Our target is the ribosome-associated translation inhibitor RaiA, from Flavobacteriaceae.

Here is its sequence: MEAIFEFVQLDKSENLESFTQKKLNKLENKYNWIVRANVFFKRDENQKPDGYICEIKLSVPGPEIFAQSNENSFEAAIAQTVSDLERQCSKRKAKMTSH

And here is our starting nanobody, numbered sequentially rather than by an antibody scheme: QVQLVESGGGSVQAGGSLRLSCAASGNIFLVLYYGWFRQGPGKEREGVASISEFDGSTYYTDSVKGRFTISQDNAKNTIYLQMNSLKPEDTAMYFCAGSTRHDITGVRVSDFKYWGRGTQVTVSS

Predicted starting complex, target first:
Amino acid sequence: MEAIFEFVQLDKSENLESFTQKKLNKLENKYNWIVRANVFFKRDENQKPDGYICEIKLSVPGPEIFAQSNENSFEAAIAQTVSDLERQCSKRKAKMTSH
Amino acid sequence: QVQLVESGGGSVQAGGSLRLSCAASGNIFLVLYYGWFRQGPGKEREGVASISEFDGSTYYTDSVKGRFTISQDNAKNTIYLQMNSLKPEDTAMYFCAGSTRHDITGVRVSDFKYWGRGTQVTVSS
């Protein structure tokens, strides 16, 4: 799927983009109705050792699906955020079939 | 929760090859490292190899370098251990493991959270 990355006051990281893209592609394989992802990386220095923030907005049929995580590394924040997105996608899929 | 199921174990003569498979399921989006561990008779469980989900980098314990290769098939959510030039001292129960830690180095048992039940590898002389 197409993913758009923004590093908020941070240097761009090809490794973080590649890792996030891989996780999002696995998510799209499970939920093929996802259209696009907007990915934001932020660092909040006031929350050390945490403050590594990943936010992802999924363009999907119906309301946008959103998740955000604040962890002690960007890798952990990405993993937790995509896990939260999967849980929300599962609920959305169930609603699509229950009416 | 992450479920890990190993397969591909068996008996082989020294010098032979085996490929172990580990099927991962459940909340796999949380996993940052997969590893293979082994436990020989009367011995403690020891690390064999690991692979990073972040950048694909690998680590091998010295006794298996050049003989064993860890790899993965992301489409099947499967982790492999190719074992070549097998020796009797490689005889052990082999375990697949997963970690949610972002900064592990090597293959320490304490860094891994999820464990399979294991598959037996027996290498006869």
């Amino acid at each position: 799927m197409e993913a758009i990355f923004e590093f908020v006051q941070l240097d761009k990281s090809e490794n973080l983009e590649s890792f996030t893209q891989k996780k999002l592609n696995k998510l799209e394989n499970k939920y093929n109705w996802i259209v696009r992802a907007n990915v934001f990386f932020k660092r909040d220095e006031n929350q050390k050792p945490d403050g590594y923030i990943c936010e992802i907005k999924l363009s999907v049929p119906g309301p946008e699906i959103f998740a955000q995580s604040n962890e002690n590394s960007f890798e952990a924040a990405i993993a937790q955020t995509v896990s939260d997105l999967e849980r929300q996608c599962s609920k959305r899929k169930a609603k699509m079939t229950s009416h | 929760q992450v479920q890990l199921v190993e397969s591909g174990g068996g008996s082989v003569q020294a010098g032979g090859s085996l490929r172990l498979s580990c099927a991962a399921s459940g909340n796999i989006f949380l996993v940052l490292y997969y590893g293979w561990f082994r436990q020989g008779p009367g011995k403690e469980r020891e690390g064999v190899a690991s692979i990073s989900e972040f950048d694909g980098s690998t680590y091998y314990t010295d006794s298996v370098k050049g003989r064993f290769t860890i790899s993965q098939d992301n489409a099947k959510n499967t982790i492999y251990l190719q074992m070549n030039s097998l020796k009797p001292e490689d005889t052990a129960m082999y375990f697949c493991a997963g970690s949610t830690r972002h900064d592990i180095t090597g293959v320490r048992v304490s860094d891994f959270k999820y464990w399979g039940r294991g598959t037996q590898v027996t290498v006869s002389s």

Every structure and every effect of a swap comes from a computer prediction, and none is measured.

## Mutant 1: F54E

We begin in the binder's CDR2 loop with F54E. The original Phe54 rests against the target's Asn15, Leu16, Phe19 and Glu75.

The predicted change in binding is a large decrease, and the model can no longer place the binder reliably. Probably a negative charge is unwelcome between the target's greasy Phe19 and acidic Glu75. The starting design remains our parent sequence, the best so far.

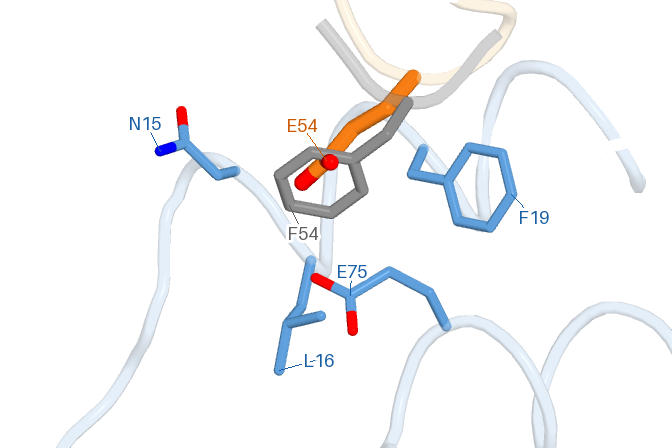
F54E, with the old side chain in gray, the new one in orange, and target residues Asn15, Leu16, Phe19 and Glu75 in blue. Only one of the repeated predictions is pictured each time, with dashes for its possible hydrogen bonds; the text counts only contacts that most of the models share.

## Mutant 2: N27H, F29S, L30I

Now three swaps in CDR1. The binder's Asn27 hydrogen-bonds to target Ser83, and its Leu30 lies against target Gln80 and Ser83. Between them, Phe29 nestles among the target's helical residues Lys26, Leu27, Val82, Ser83 and Glu86, with a backbone hydrogen bond to Lys23.

In this model, the trio appears to leave the binder far worse at binding. No dependable pose emerges. Losing the large Phe29 ring is a plausible cause, but the swaps come together, and all are dropped.

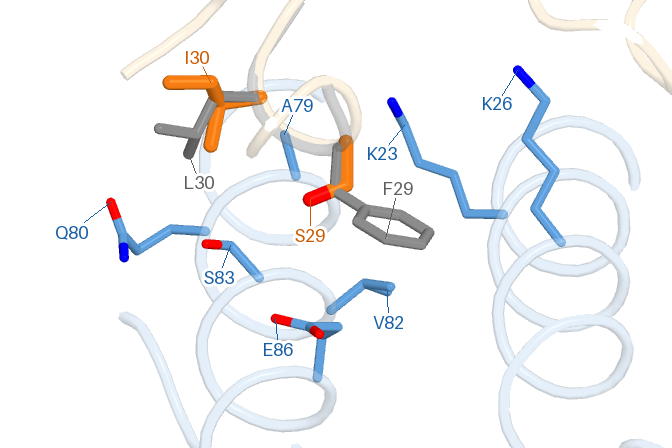
F29S and L30I laid onto the parent's pose, near target Lys23, Lys26, Gln80, Val82, Ser83 and Glu86.

## Mutant 3: L30I

What about L30I alone, at that contact with target Gln80 and Ser83?

In this binder, L30I is predicted to leave binding about the same. Ile30 only grazes target Ala79, Gln80 and Ser83, so close packing here seems dispensable. That also points to the other two swaps in mutant 2. We keep the parent sequence.

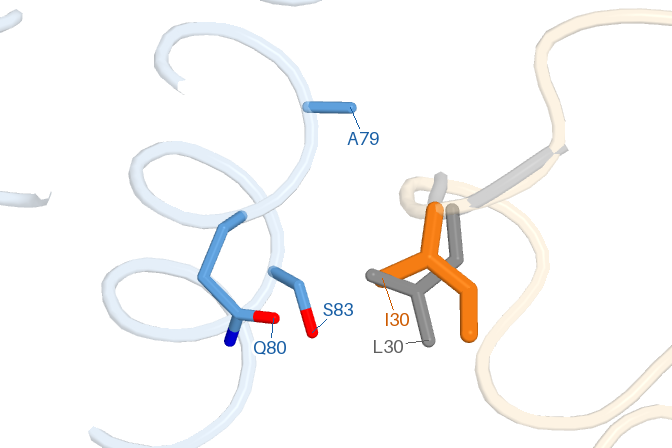
L30I beside target Ala79, Gln80 and Ser83.

## Mutant 4: F29Y

F29Y adds a hydroxyl to the binder ring that sits against target Leu27, Val82 and their neighbors.

The expected change in binding is essentially none. Tyr29 keeps the same packing partners and the backbone bond to target Lys23, so the ring seems to do the work. Phe29 stays.

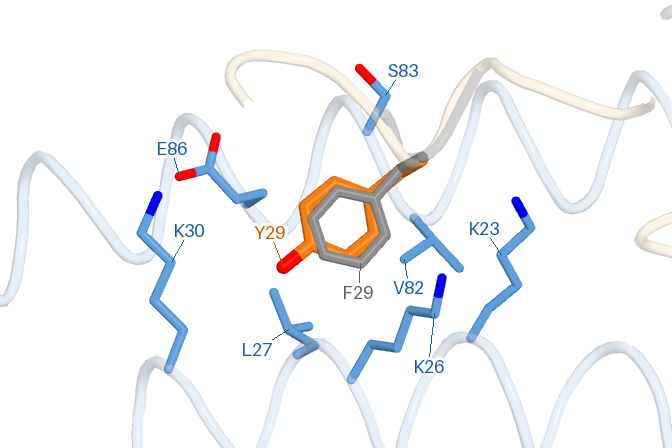
F29Y among target Lys23, Lys26, Leu27, Lys30, Val82, Ser83 and Glu86.

## Mutant 5: L30V, F54L

Here two binder side chains shrink: Leu30, next to target Gln80 and Ser83, and Phe54, next to target Asn15, Leu16, Phe19 and Glu75.

The model suggests that this pair leaves the binder worse at binding, so neither is kept. Val30 merely brushes the target, while Leu54 holds target Phe19 and Glu75 but loses Asn15 and Leu16. Thinner packing may be responsible, though we can't say at which position.

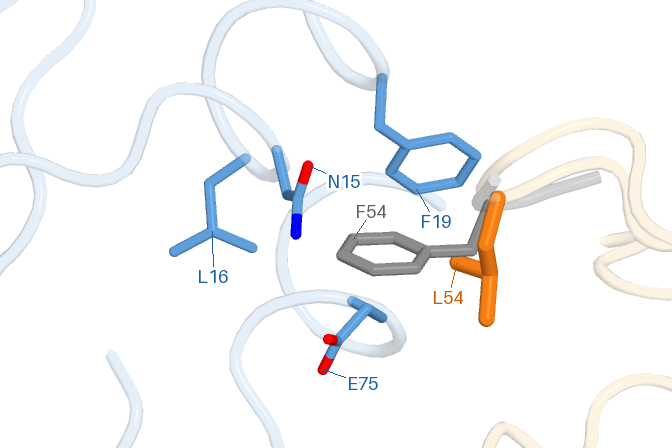
F54L beside target Asn15, Leu16, Phe19 and Glu75.

## Mutant 6: V31I, E53D

Next, two conservative swaps. Val31 in CDR1 makes a backbone hydrogen bond to target Lys23, and Glu53 in CDR2 forms a salt bridge with target Lys22.

Together, the swaps boost predicted binding. Ile31 keeps the backbone bond. Asp53 now pairs with both target lysines, adds a backbone hydrogen bond to Lys22 and leans on target Phe19. The shorter acid seems to position its charge better, although Ile31 may contribute too. Both enter the parent sequence.

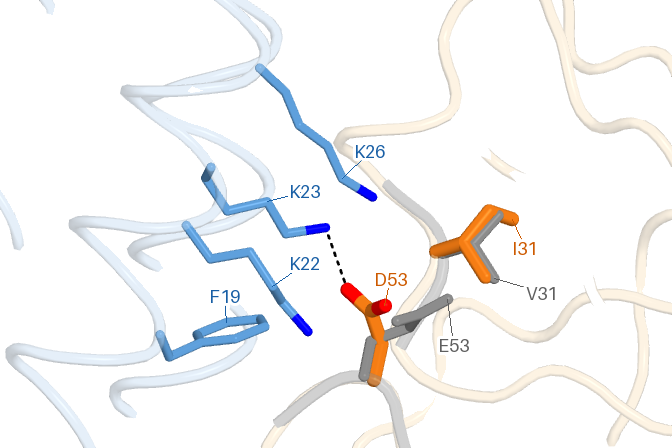
E53D and V31I with target Phe19, Lys22, Lys23 and Lys26.

## Mutant 7: F29D, L30D

This mutant puts two acids into CDR1. Phe29 now touches target Lys30 as well as its earlier partners, and the binder's Leu30 still meets target Gln80 and Ser83.

The computed effect on binding is a steep drop, with no trustworthy pose. Despite the nearby lysines, aspartate is presumably a poor partner for the target's nonpolar Leu27 and Val82 and its acidic Glu86. We discard both swaps.

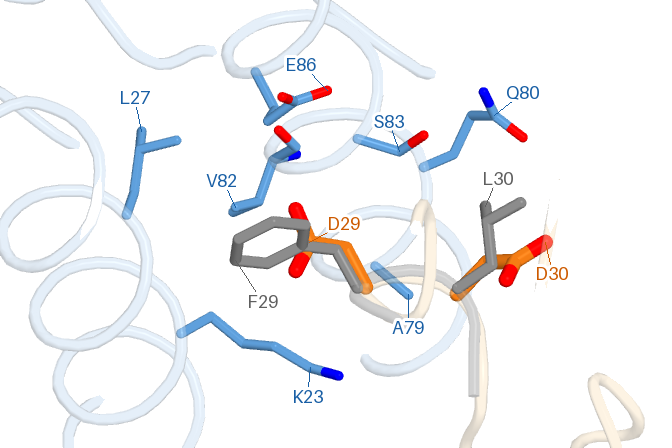
F29D and L30D superimposed on the parent's pose, near target Lys23, Leu27, Gln80, Val82, Ser83 and Glu86.

## Mutant 8: L30V, D53G

L30V returns beside target Gln80 and Ser83. With it comes D53G, which removes the side chain that pairs with target Lys22 and Lys23.

In this model, the binder appears far worse at binding, and its position becomes uncertain. The lost salt bridges are a likely reason, and glycine may loosen the loop, but Val30 could share the blame. The parent sequence stands.

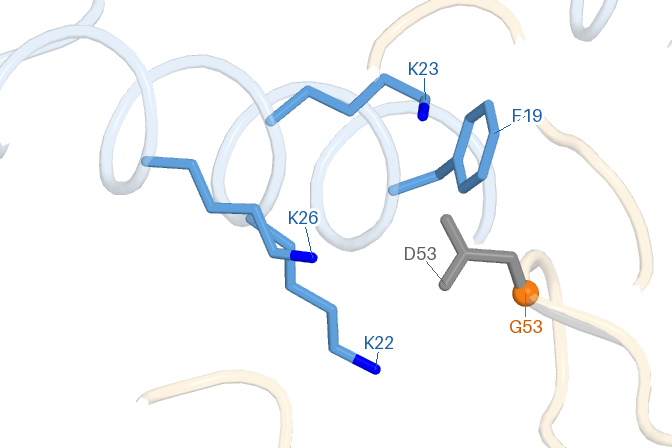
D53G with target Phe19, Lys22, Lys23 and Lys26.

## Mutant 9: F29W, D53S

F29W enlarges the ring lying against target Leu27 and Val82. D53S replaces the acid at target Lys22 and Lys23 with a small, neutral side chain.

These swaps are predicted to reduce binding sharply, and we keep neither. Without a reliable pose, we can only infer that tryptophan crowds its site, that the charge is missed, or both.

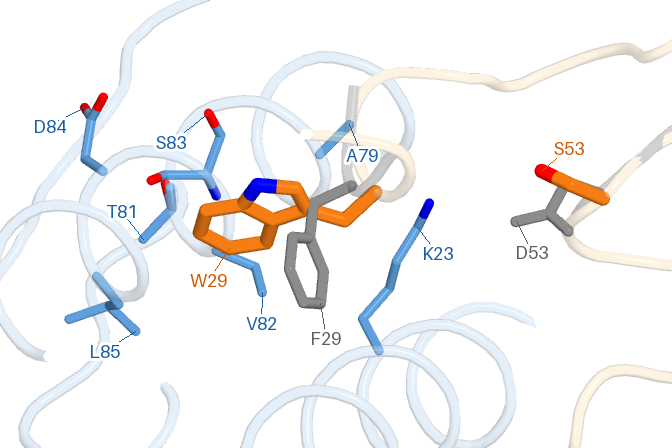
F29W and D53S laid onto the parent's pose, with target Lys23, Ala79, Val82 and Ser83.

## Mutant 10: L30G, Y33N, H102L

In CDR1, Leu30 touches target Gln80 and Ser83, while the binder's Tyr33 has no consistent partner. In CDR3, His102 hydrogen-bonds to target Asn72 and lies against it and Ser73.

The predicted change in binding is an increase. Leu102 now rests on target Glu75, Gly30 skims target Ala79 and Ser83, and Asn33 still makes no lasting contact. Elsewhere, the binder's Asn27 gains hydrogen bonds to target Glu86 and the Ser83 backbone, while framework Asn74 loses touch with target Lys26. Perhaps glycine lets CDR1 settle differently, but no single swap can claim the gain. All three join the parent sequence.

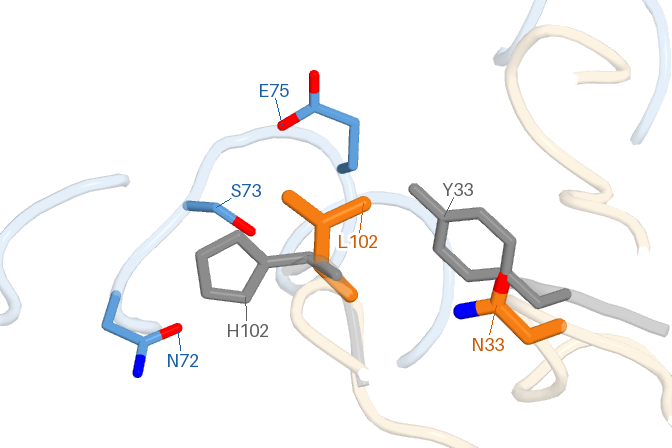
H102L and Y33N with target Asn72, Ser73 and Glu75.

## Mutant 11: G26Y, F29P, L102V

Gly26 in CDR1 only just reaches target Lys30. Phe29 covers the target patch around Leu27 and Val82, and Leu102 meets target Glu75.

The modelled binder comes out far worse at binding, with no clear placement. Proline removes the aromatic ring and constrains a backbone that bonds to target Lys23, making it a natural suspect, though an unproven one. Nothing carries forward.

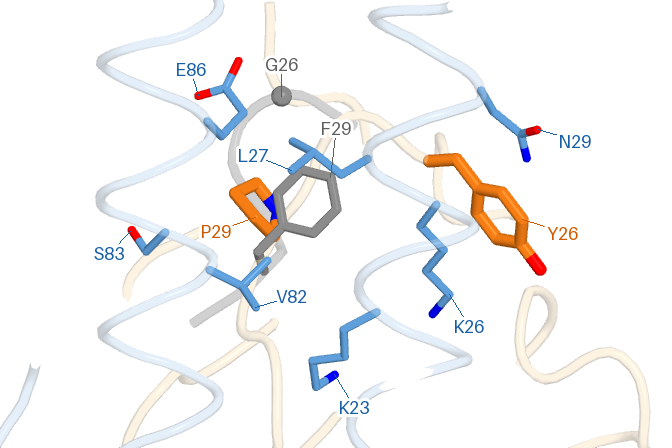
F29P and G26Y near target Lys23, Lys26, Leu27, Val82, Ser83 and Glu86.

## Mutant 12: D53M, F54W

Back to CDR2, where Asp53 pairs with target Lys22 and Lys23, and Phe54 contacts target Asn15, Phe19 and Glu75.

In this binder, the two swaps greatly reduce expected binding, and no convincing pose remains. Methionine cannot form salt bridges, and tryptophan may be too bulky. We stay with the parent sequence.

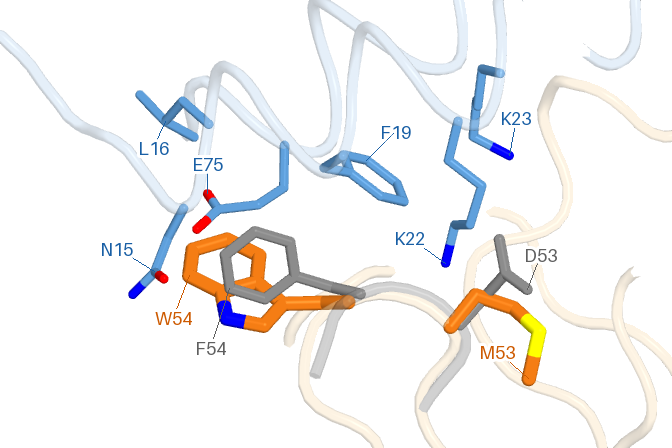
F54W and D53M overlaid on the parent's pose, with target Asn15, Leu16, Phe19, Lys22, Lys23 and Glu75.

## Mutant 13: F29L, I31D, L32W

In CDR1, Phe29 and Ile31 both make backbone bonds to target Lys23, with the ring in its usual patch. The binder's Leu32 sits among target Phe19, Glu75, Ala76 and Ala79.

The computed change in binding is a large decrease, and the binder shifts to a different pose. Leu29 now meets target Phe66 and Gln68, Trp32 grazes that glutamine, and Asp31 has no stable partner. The altered loop apparently no longer suits its original site, so we set it aside.

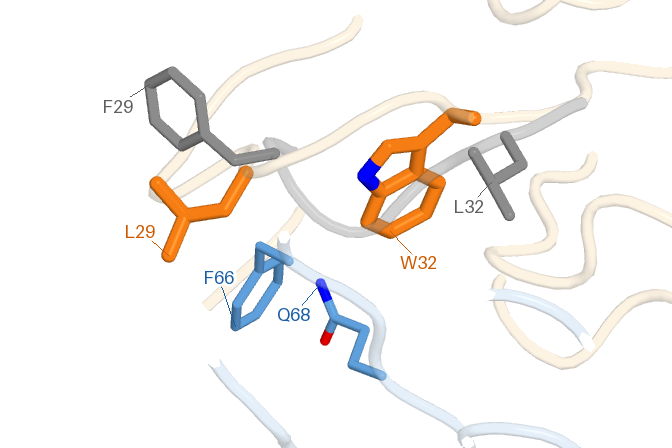
F29L and L32W near target Phe66 and Gln68, with the old binder laid onto the new pose.

## Mutant 14: N27K, L32K

Now two lysines enter CDR1. One replaces Asn27, which hydrogen-bonds to target Ser83 and Glu86. The other replaces Leu32, against target Phe19, Glu75, Ala76 and Ala79.

In this model, the pair appears to leave binding much weaker and the pose unresolved. Each lysine has a target glutamate nearby, but that probably cannot repay disrupted hydrogen bonds and a charge on a largely nonpolar surface. Neither is kept.

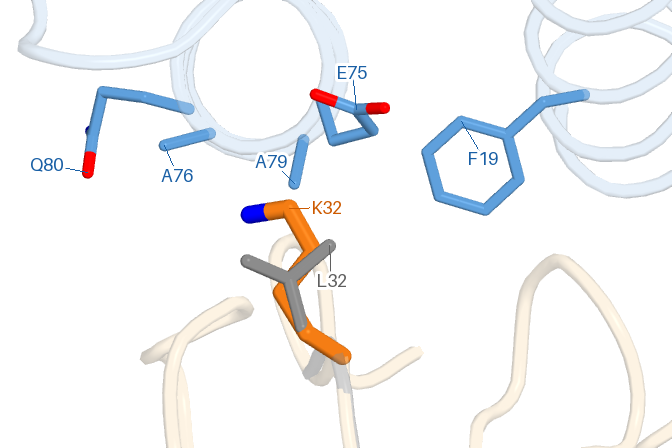
L32K placed on the parent's pose, among target Phe19, Glu75, Ala76, Ala79 and Gln80.

## Mutant 15: F29I, L102I

Both swaps stay hydrophobic. Phe29 spans the target's Lys26, Leu27, Lys30, Val82, Ser83 and Glu86, and Leu102 touches target Glu75.

The pair is predicted to cut binding severely. Ile102 still meets target Glu75, but Ile29 no longer reaches target Lys26 or Lys30, and the binder's Asn27 loses its bonds to target Glu86 and the Ser83 backbone. This hints that position 29 needs a ring's size and shape, though the swap isn't tested alone. The parent sequence is unchanged.

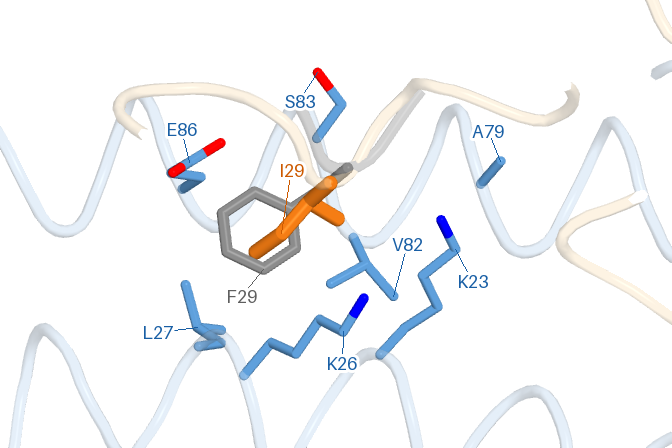
F29I among target Lys23, Lys26, Leu27, Ala79, Val82, Ser83 and Glu86.

## Mutant 16: F54V

F54V puts a small, branched side chain where the CDR2 ring contacts target Asn15, Phe19 and Glu75.

The predicted change in binding is an increase. Val54 keeps target Phe19 and Glu75 and gives up Asn15, so the contacts don't explain the gain. Evidently a ring isn't required here. Leucine fared worse in mutant 5, but it came with L30V and an earlier parent sequence. We keep Val54.

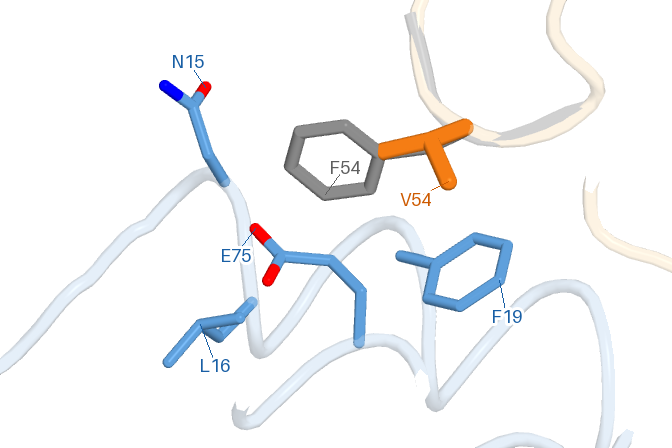
F54V beside target Asn15, Leu16, Phe19 and Glu75.

## What this target wants

Mutant 16 is our best design, predicted to bind far better than the start. It carries L30G, V31I, Y33N, E53D, F54V and H102L.

Here is its sequence: QVQLVESGGGSVQAGGSLRLSCAASGNIFGILNYGWFRQGPGKEREGVASISDVDGSTYYTDSVKGRFTISQDNAKNTIYLQMNSLKPEDTAMYFCAGSTRLDITGVRVSDFKYWGRGTQVTVSS

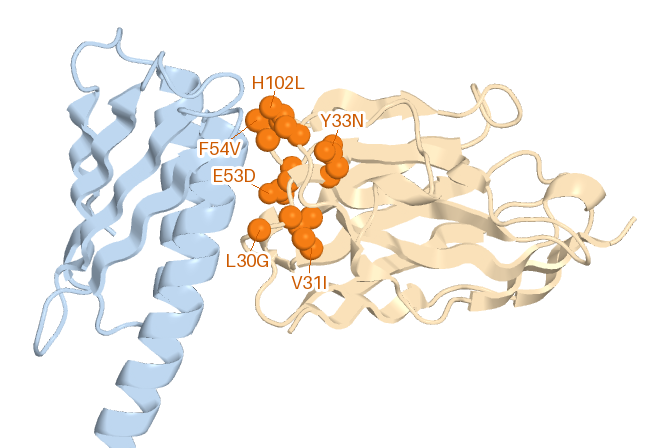
The whole final complex, with the target pale blue, the binder pale orange and the side chains that differ from the start as orange spheres.

So what do the predictions favor? First, an aromatic ring at binder position 29, phenylalanine or tyrosine, against the target's helices around Leu27 and Val82. Second, an acid at position 53, with aspartate reaching both target Lys22 and Lys23. Around these, they favor Asn27 for hydrogen bonds to target Ser83 and Glu86, Leu32 against target Phe19, Ala76 and Ala79, and a CDR1 backbone that bonds to target Lys23.

At binder position 54, a compact hydrophobic side chain is enough. Position 30 can do without a side chain and leucine is accommodated at 102, though those swaps arrive together.

The predictions argue against an acid at 54, charges at the binder's nonpolar CDR1 contacts, other shapes at 29 and losing the charge at 53. Except for the first, those warnings come from mutants with several swaps, so treat them as inferences.